# Shaping a nanobody against a stress responsive A/B barrel domain

The target is a stress responsive A/B barrel domain protein from Planctomycetota, possibly one domain of a longer chain. All structures and binding effects described here come from computation, not experiment.

Target sequence: MAVEHIVWVKFNDGVSEEKKAELVDGLKGLESKVPGIERFTIGKNFTDRAKGFGLGFVVTLESKEALKVYAEHPEHVKVAVELKANAELMAMDYEF

Starting nanobody: EVQLVESGGGLVQAGGSLRLSCVASGITVSTALLAWYRQPPGNERDWVATILKENLMYADSVKGRFTVSRDNAKNTLYLQMNSLEPEDTATYYCWDVNNDIWGQGTLVTVSS

Predicted starting complex, target first:
């Protein structure tokens, strides 16, 4: 069964636009660097129902095993650590 | 309760070396996702290095000069800093990423 890995991002106060762009580019780069990603989308929130979370991304993974590989992959860990240092994150995972 | 305590900072001349320590309690250093960050005076925190199990990752600015290691018996994370430059002047922090716990920081000053 495939997995949707859904992440909401609220950047911390004072994070520069340059840093935000670097982090977004790092996230986009994961699709080509991490095996098992079937689809990657990322975008700015454009409604007022996200409680201040301004960025969202979805990673479609081929399995729960691919999710584990993704989570522990060095390229993902590098970006994820920096993202968490600069933002509040929420995540949800479900099979389909 | 997770606690991280950094030490080993001080004043050092350019080209010198220091080893920073981060003593952990409430987590197991060998399996935790841990990072070193630094904050230069008047600037944002910058990533230095990350360790997860056998995976070591370094910022380009410190590759070849800084090395992360662990002493599992002492539950301690180390940052060995060699060939120090004035640009390395900062307060250095260790971070338990998943628990979102930072140490208090240790100041490193590199003089020219």
């Amino acid at each position: 069964m495939a997995v949707e890995h859904i992440v909401w991002v609220k950047f911390n106060d004072g994070v520069s636009e340059e840093k935000k762009a670097e982090l977004v580019d790092g996230l986009k780069g994961l699709e080509s660097k991490v095996p098992g990603i079937e689809r990657f989308t990322i975008g700015k929130n454009f409604t007022d129902r996200a409680k201040g979370f301004g960025l969202g991304f979805v990673v479609t993974l081929e399995s729960k095993e691919a999710l584990k590989v993704y989570a522990e992959h060095p390229e993902h860990v590098k970006v994820a650590v920096e993202l968490k240092a600069n933002a509040e994150l929420m995540a949800m995972d479900y099979e389909f | 309760e997770v606690q991280l305590v950094e030490s080993g900072g001080g004043l050092v001349q350019a080209g010198g070396s220091l080893r920073l320590s981060c003593v952990a309690s409430g987590i197991t250093v060998s399996t935790a996702l841990l990072a070193w960050y630094r904050q230069p005076p008047g600037n944002e925190r910058d990533w230095v290095a990350t360790i997860l199990k056998e995976n070591l990752m370094y910022a380009d600015s410190v590759k070849g000069r800084f090395t992360v290691s662990r002493d599992n018996a002492k539950n301690t994370l180390y940052l060995q800093m060699n060939s120090l430059e004035p640009e390395d002047t900062a307060t250095y922090y260790c971070w338990d990423v998943n628990n979102d716990i930072w140490g208090q920081g240790t100041l490193v000053t590199v003089s020219s």

Numbering runs sequentially along each chain, not by an antibody scheme.

The starting nanobody lies against a helical surface of the target. Its L33 (CDR1), Y37 (framework), W95 and V97 (both CDR3) gather around target V81, with the CDR3 pair also reaching target K84. Framework W47 rests on target K78 and E82, and Y37 hydrogen bonds to E82. In CDR2, M57 covers target P74, V77 and K78.

Every replacement is made in the nanobody, on the running best, and is judged against that design.

## The loops around target V77, V81 and K84

Trial 1. Is L33->R, in CDR1, harmful or helpful to the complex?

Prediction: Very harmful. Leucine rests against target V81, whereas the arginine variant has no reliable pose. A charged group probably suits this nonpolar patch poorly.

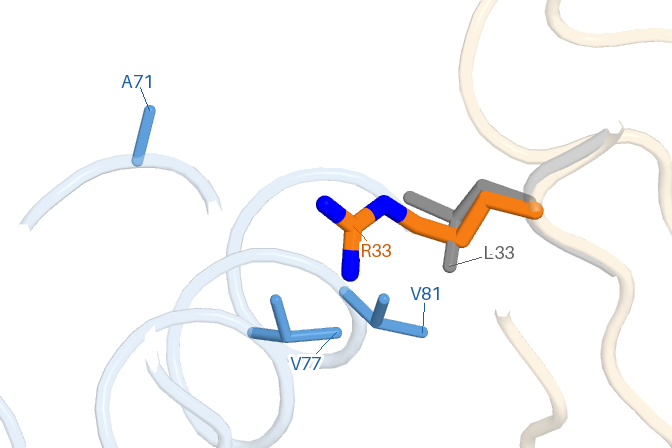
L33->R overlaid on the earlier pose near target A71, V77 and V81, with the old side chain gray, the new one orange and target residues blue. Each close-up shows one of several predicted models, with close polar atoms joined by dashes; the text follows the consensus of the predictions, so the two can differ.

Trial 2. Is the CDR2 variant M57->Y a weaker or stronger partner for the target?

Prediction: Weaker, it appears. Flexible methionine lies across target P74, V77 and K78, and a rigid ring may fit there less well. The variant's placement is uncertain.

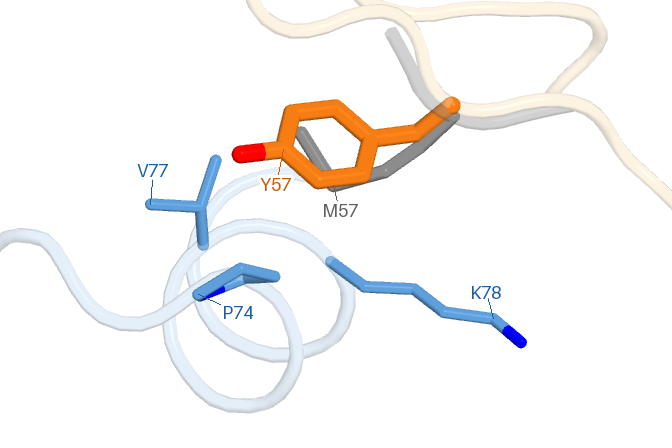
M57->Y beside target P74, V77 and K78.

Trial 3. Should we expect L33->W together with D100->F, in CDR3, to boost binding?

Prediction: No, expect little change. Tryptophan extends the contact from target V81 to V77, A80 and K84, and F100 leans on K84, which aspartate only grazed. Nanobody W47 and T50 gain V81 while Y37 loses it. The broader coverage brings no net benefit, and the pair is not kept.

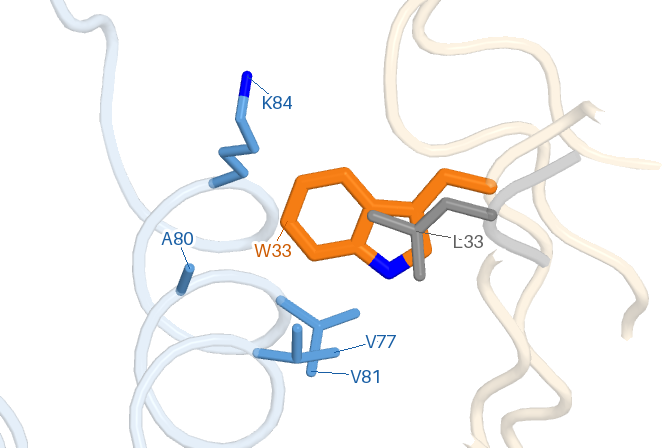
L33->W among target V77, A80, V81 and K84.

Trial 4. Is V97->K, in CDR3, an improvement or a regression over the running best?

Prediction: A large regression. Valine sits against target V81 and K84, but with lysine no dependable pose emerges. A positive charge beside K84 and a nonpolar patch is a plausible cause.

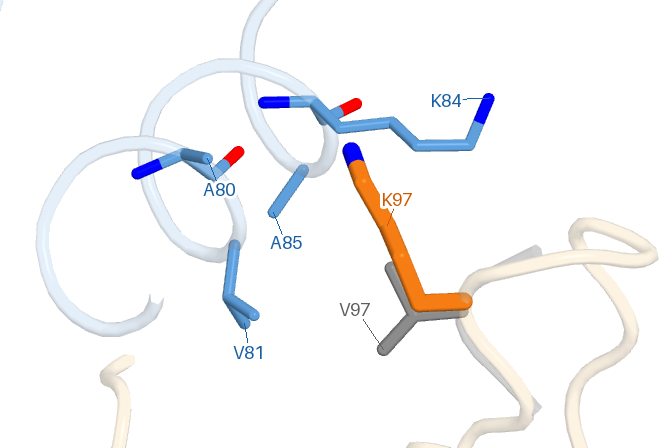
V97->K overlaid on the earlier pose near target A80, V81, K84 and A85.

Trial 5. Would L33->I count as an affinity-maturing change?

Prediction: No, it erodes affinity. Leucine's contact with target V81 gives way to an uncertain pose. Isoleucine is just as nonpolar but branches nearer the backbone, so shape seems to matter.

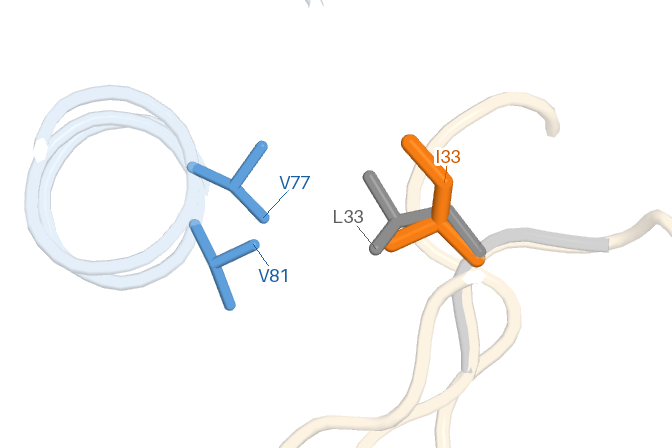
L33->I beside target V77 and V81.

Trial 6. For L52->R, in CDR2, which way does binding move?

Prediction: Sharply downward. Leucine only brushes target V77, and the arginine variant cannot be placed with confidence. So light a contact does not explain the size of the loss.

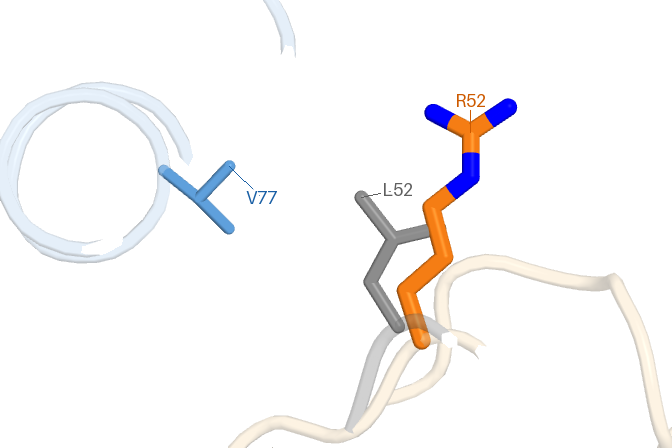
L52->R overlaid on the earlier pose near target V77.

Trial 7. Is D100->S harmful or helpful?

Prediction: Neither; roughly neutral. Aspartate's faint touch on target K84 disappears, and serine finds no lasting partner. D100 apparently adds little in this design, and the starting nanobody remains the running best.

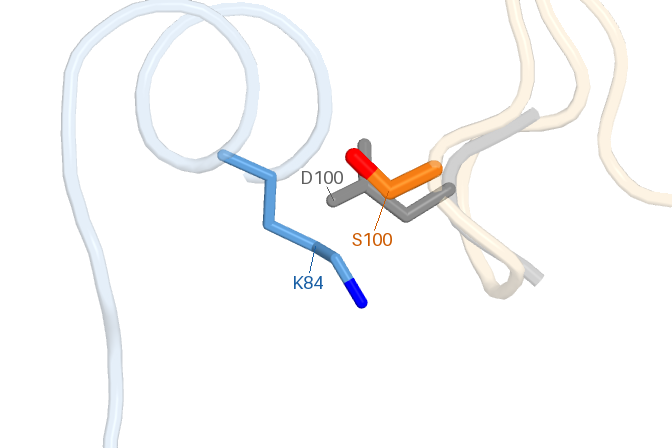
D100->S near target K84.

## The base of CDR3 and the CDR1–CDR2 flank

Trial 8. Is the W95->F variant a weaker or stronger partner?

Prediction: Stronger, it appears. Phenylalanine keeps target K84 and A85 but gives up V81, while nanobody framework W102 now meets A85. The smaller ring may let the surfaces settle together more comfortably. This variant becomes the running best.

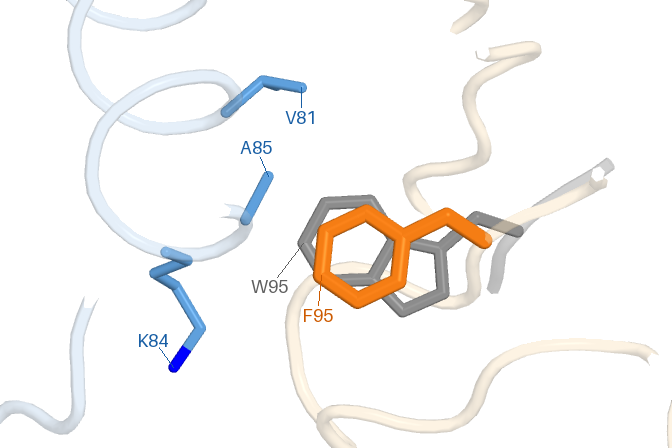
W95->F beside target V81, K84 and A85.

Trial 9. Should we expect L33->Y to boost binding?

Prediction: No, expect a decline. Where leucine touched target V81, tyrosine contacts V77 and V81 and hydrogen bonds to their backbone. Nanobody K53 and N55 also gain contacts with target E72, and M57 with P74. These additions do not explain the loss, though burying a hydroxyl against a helix may cost more than it returns.

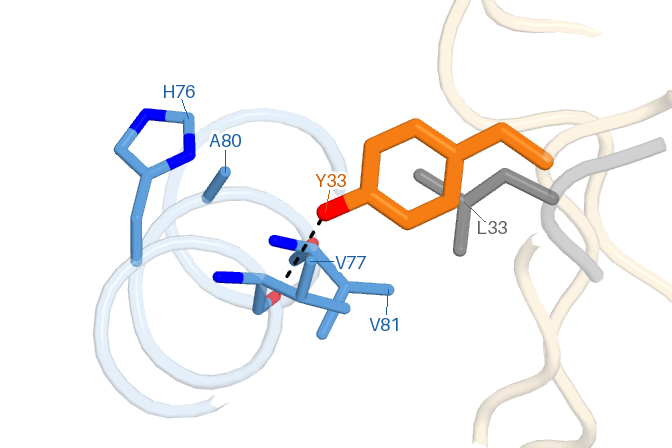
L33->Y beside target H76, V77, A80 and V81.

Trial 10. Is S30->E, in CDR1, combined with M57->Y an improvement or a regression?

Prediction: A regression. Position 30 makes no lasting target contact either way. Tyrosine keeps methionine's contact with target K78 but trades V77 for P74. The decline echoes trial 2, although a share from E30 cannot be excluded.

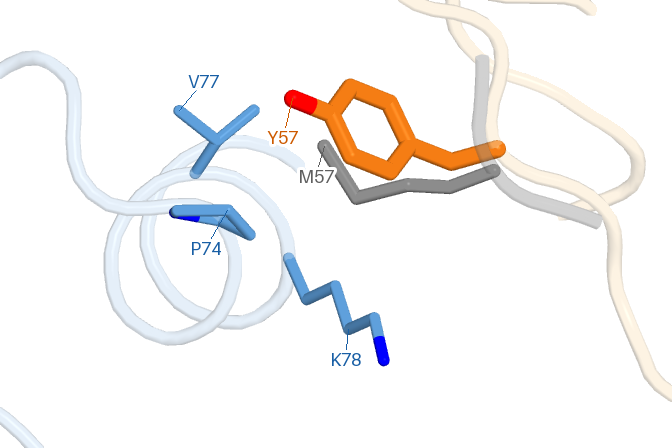
M57->Y near target P74, V77 and K78.

Trial 11. Would K53->S, in CDR2, mature affinity?

Prediction: No, it erodes affinity severely. Lysine forms a salt bridge with target E72, which short, uncharged serine cannot replace, and the pose becomes unreliable. That charge pair likely anchors this edge of the interface.

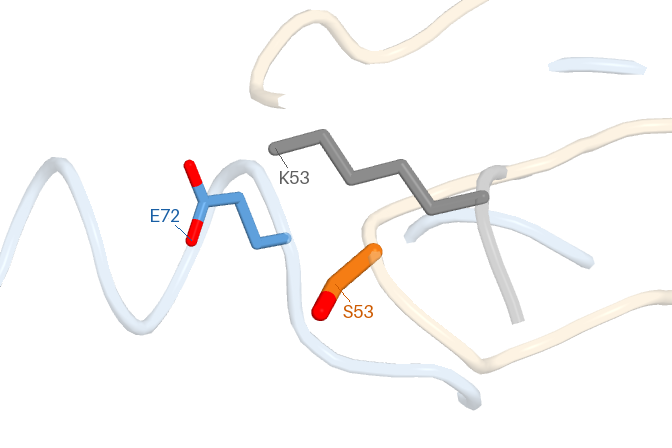
K53->S near target E72.

Trial 12. In which direction does A35->V, in CDR1, shift binding?

Prediction: Steeply downward. Alanine just reaches target V81, and the valine variant has no trustworthy pose. There may be no room for two more methyl groups so near the center of the interface.

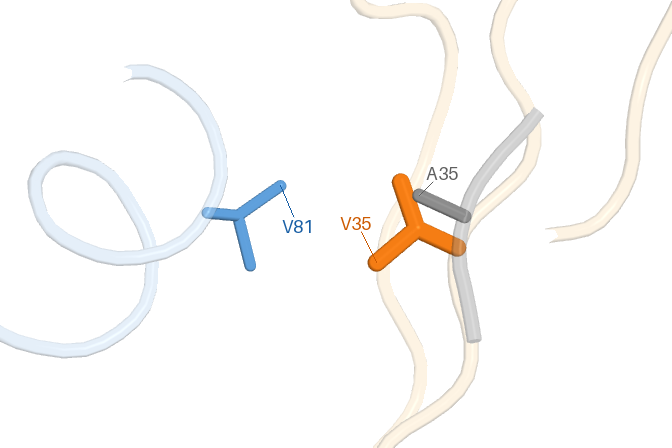
A35->V near target V81.

## CDR3 at target K84, and the patch around V77

Trial 13. Is N98->I, in CDR3, harmful or helpful?

Prediction: Very harmful. Asparagine lightly touches target K84, while isoleucine leaves the pose unresolved. That contact alone explains little; asparagine may also support the loop's shape.

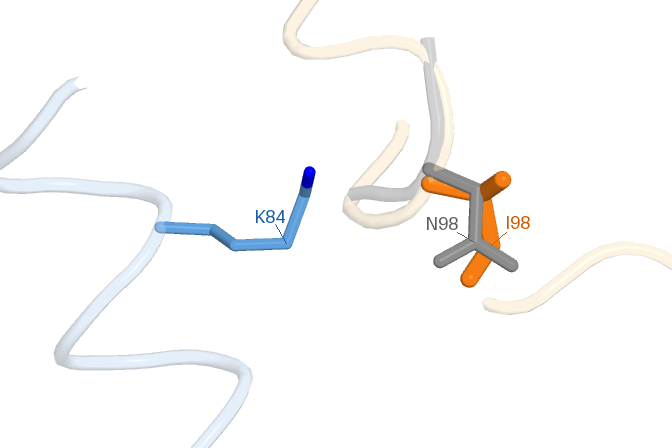
N98->I overlaid on the earlier pose near target K84.

Trial 14. Does A35->S with F95->I make a weaker or stronger partner?

Prediction: Much weaker, it appears. Alanine grazes target V81 and phenylalanine covers K84 and A85, but the double variant cannot be placed reliably. Either the added hydroxyl or the missing ring could be responsible.

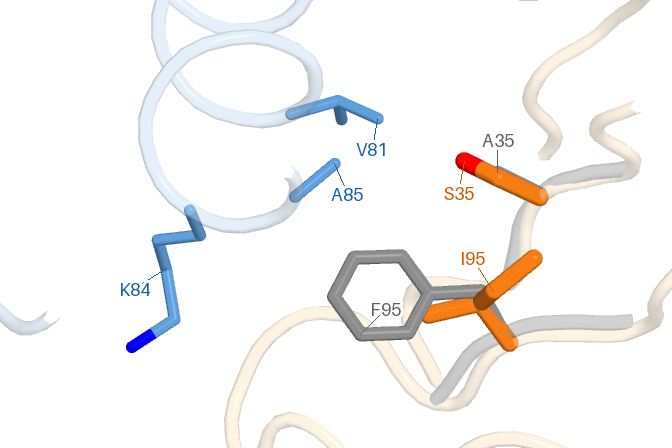
F95->I and A35->S overlaid on the earlier pose near target V81, K84 and A85.

Trial 15. Should we expect L33->I to boost binding now that F95 is present?

Prediction: No, expect a decline. Isoleucine only skims target V77 and V81, where leucine sat firmly on V81. A new backbone hydrogen bond from nanobody V97 to target K84 does not make up the difference. As in trial 5, the shape seems unsuitable.

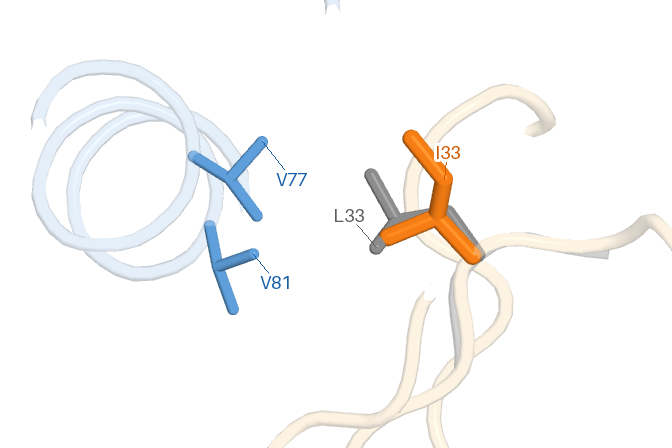
L33->I near target V77 and V81.

Trial 16. Is L33->Y with M57->Y an improvement or a regression?

Prediction: A large regression. Y33 keeps the contact with target V81, which nanobody T50 also gains. Y57 holds target V77, trades K78 for P74 and hydrogen bonds to the E72 backbone. Each tyrosine is unfavorable alone, so their costs may add.

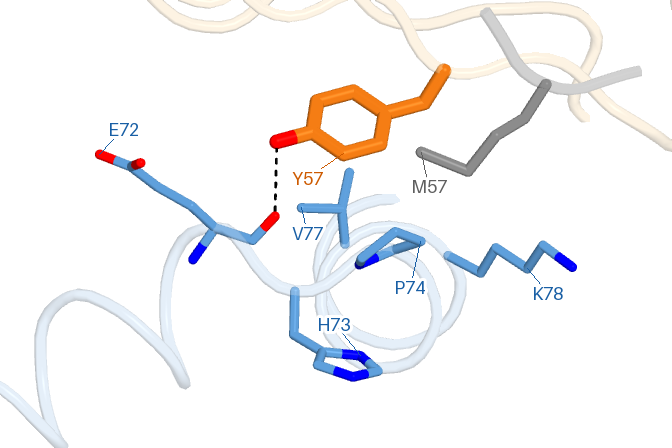
M57->Y among target E72, H73, P74, V77 and K78.

Trial 17. Would F95->V with N98->S be an affinity-maturing change?

Prediction: No, it erodes affinity heavily. F95 covers target K84 and A85 and N98 brushes K84, whereas the variant has no credible pose. Valine may be too small to stand in for the ring, but the two effects cannot be separated.

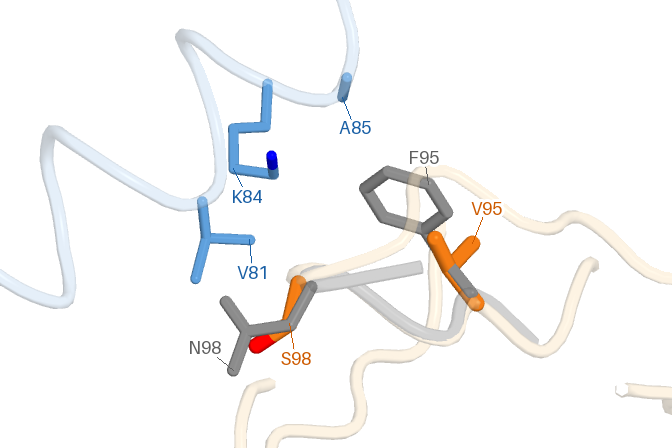
F95->V and N98->S overlaid on the earlier pose near target V81, K84 and A85.

Trial 18. For D100->R, which way does binding move?

Prediction: Upward; binding improves. In the running best, aspartate forms a salt bridge with target K84. Arginine gives that up, but hydrogen bonds to target N12 and the backbone of K84 and A87, and lies against E88. Its length and several hydrogen bond donors probably suit the exposed backbone carbonyls where the helix ends. R100 joins F95 in the running best.

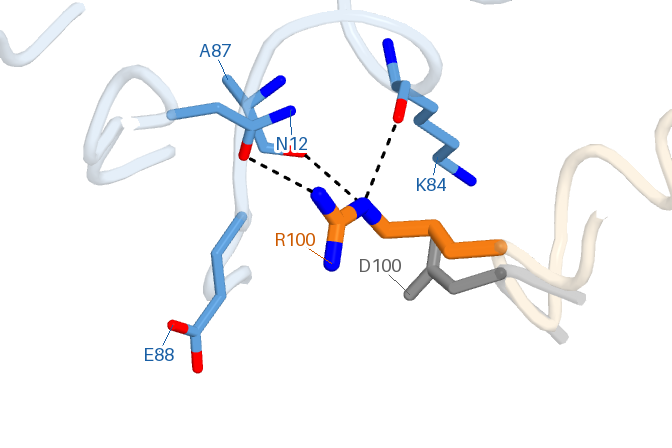
D100->R among target N12, K84, A87 and E88.

Trial 19. Is L33->F with M57->D harmful or helpful?

Prediction: Helpful. Leucine now touches target V77 and V81, and phenylalanine adds A80 without tyrosine's hydroxyl. Aspartate exchanges methionine's nonpolar contacts with target V77 and K78 for a salt bridge to K78. Nanobody W47 gains target V81, and L52 and K53 settle against E72, while nanobody E44 loses a hydrogen bond to target S16. Both replacements are kept, and neither can be credited alone.

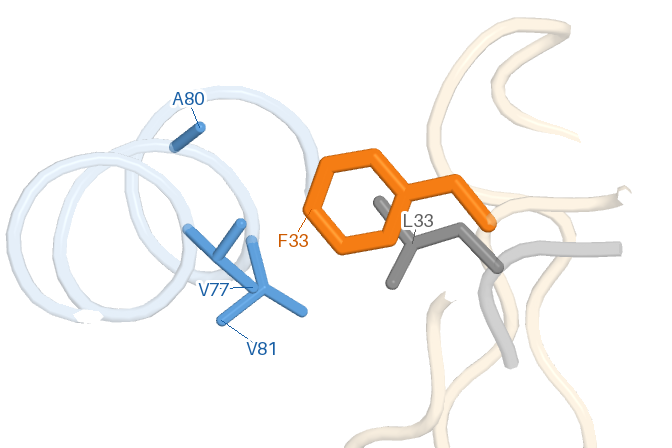
L33->F beside target V77, A80 and V81.

## What this target wants

The best design overall carries L33->F, M57->D, W95->F and D100->R. It has a confidently modelled interface and is predicted to bind far better than the start.

Final nanobody: EVQLVESGGGLVQAGGSLRLSCVASGITVSTAFLAWYRQPPGNERDWVATILKENLDYADSVKGRFTVSRDNAKNTLYLQMNSLEPEDTATYYCFDVNNRIWGQGTLVTVSS

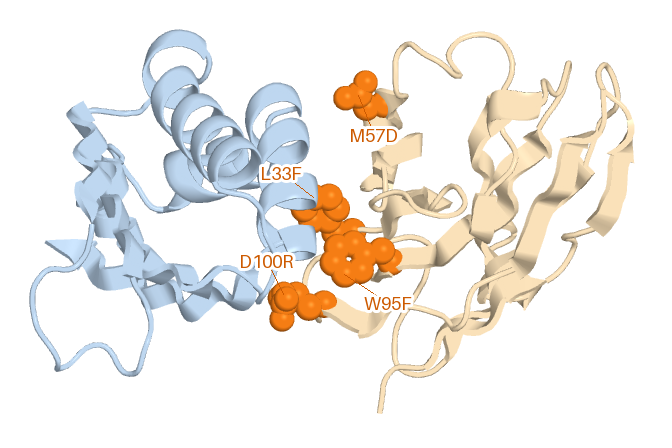
The final complex, with the target pale blue, the nanobody pale orange and the side chains that differ from the start as orange spheres.

The predictions favor a closely fitted nonpolar center over target V77, A80, V81 and A85. Nanobody F33, Y37, W47, F95, V97 and W102 supply it, with small A35 alongside. At position 95, phenylalanine is preferred to tryptophan, and smaller branched residues appear only in pairs that fare badly.

Around that center, they favor polar side chains matched to specific partners. Nanobody K53 pairs with target E72, D57 (tested only together with F33) with K78, Y37 with E82 and N98 with K84. Long R100 reaches target N12 and the backbone at the helix end.

They disfavor positive charge at nanobody positions 33, 52 and 97, isoleucine at 33 or 98, tyrosine at 33 or 57, valine at 35 and serine in place of K53. Extra contacts alone do not ensure better predicted binding: shape and chemistry also have to suit the spot.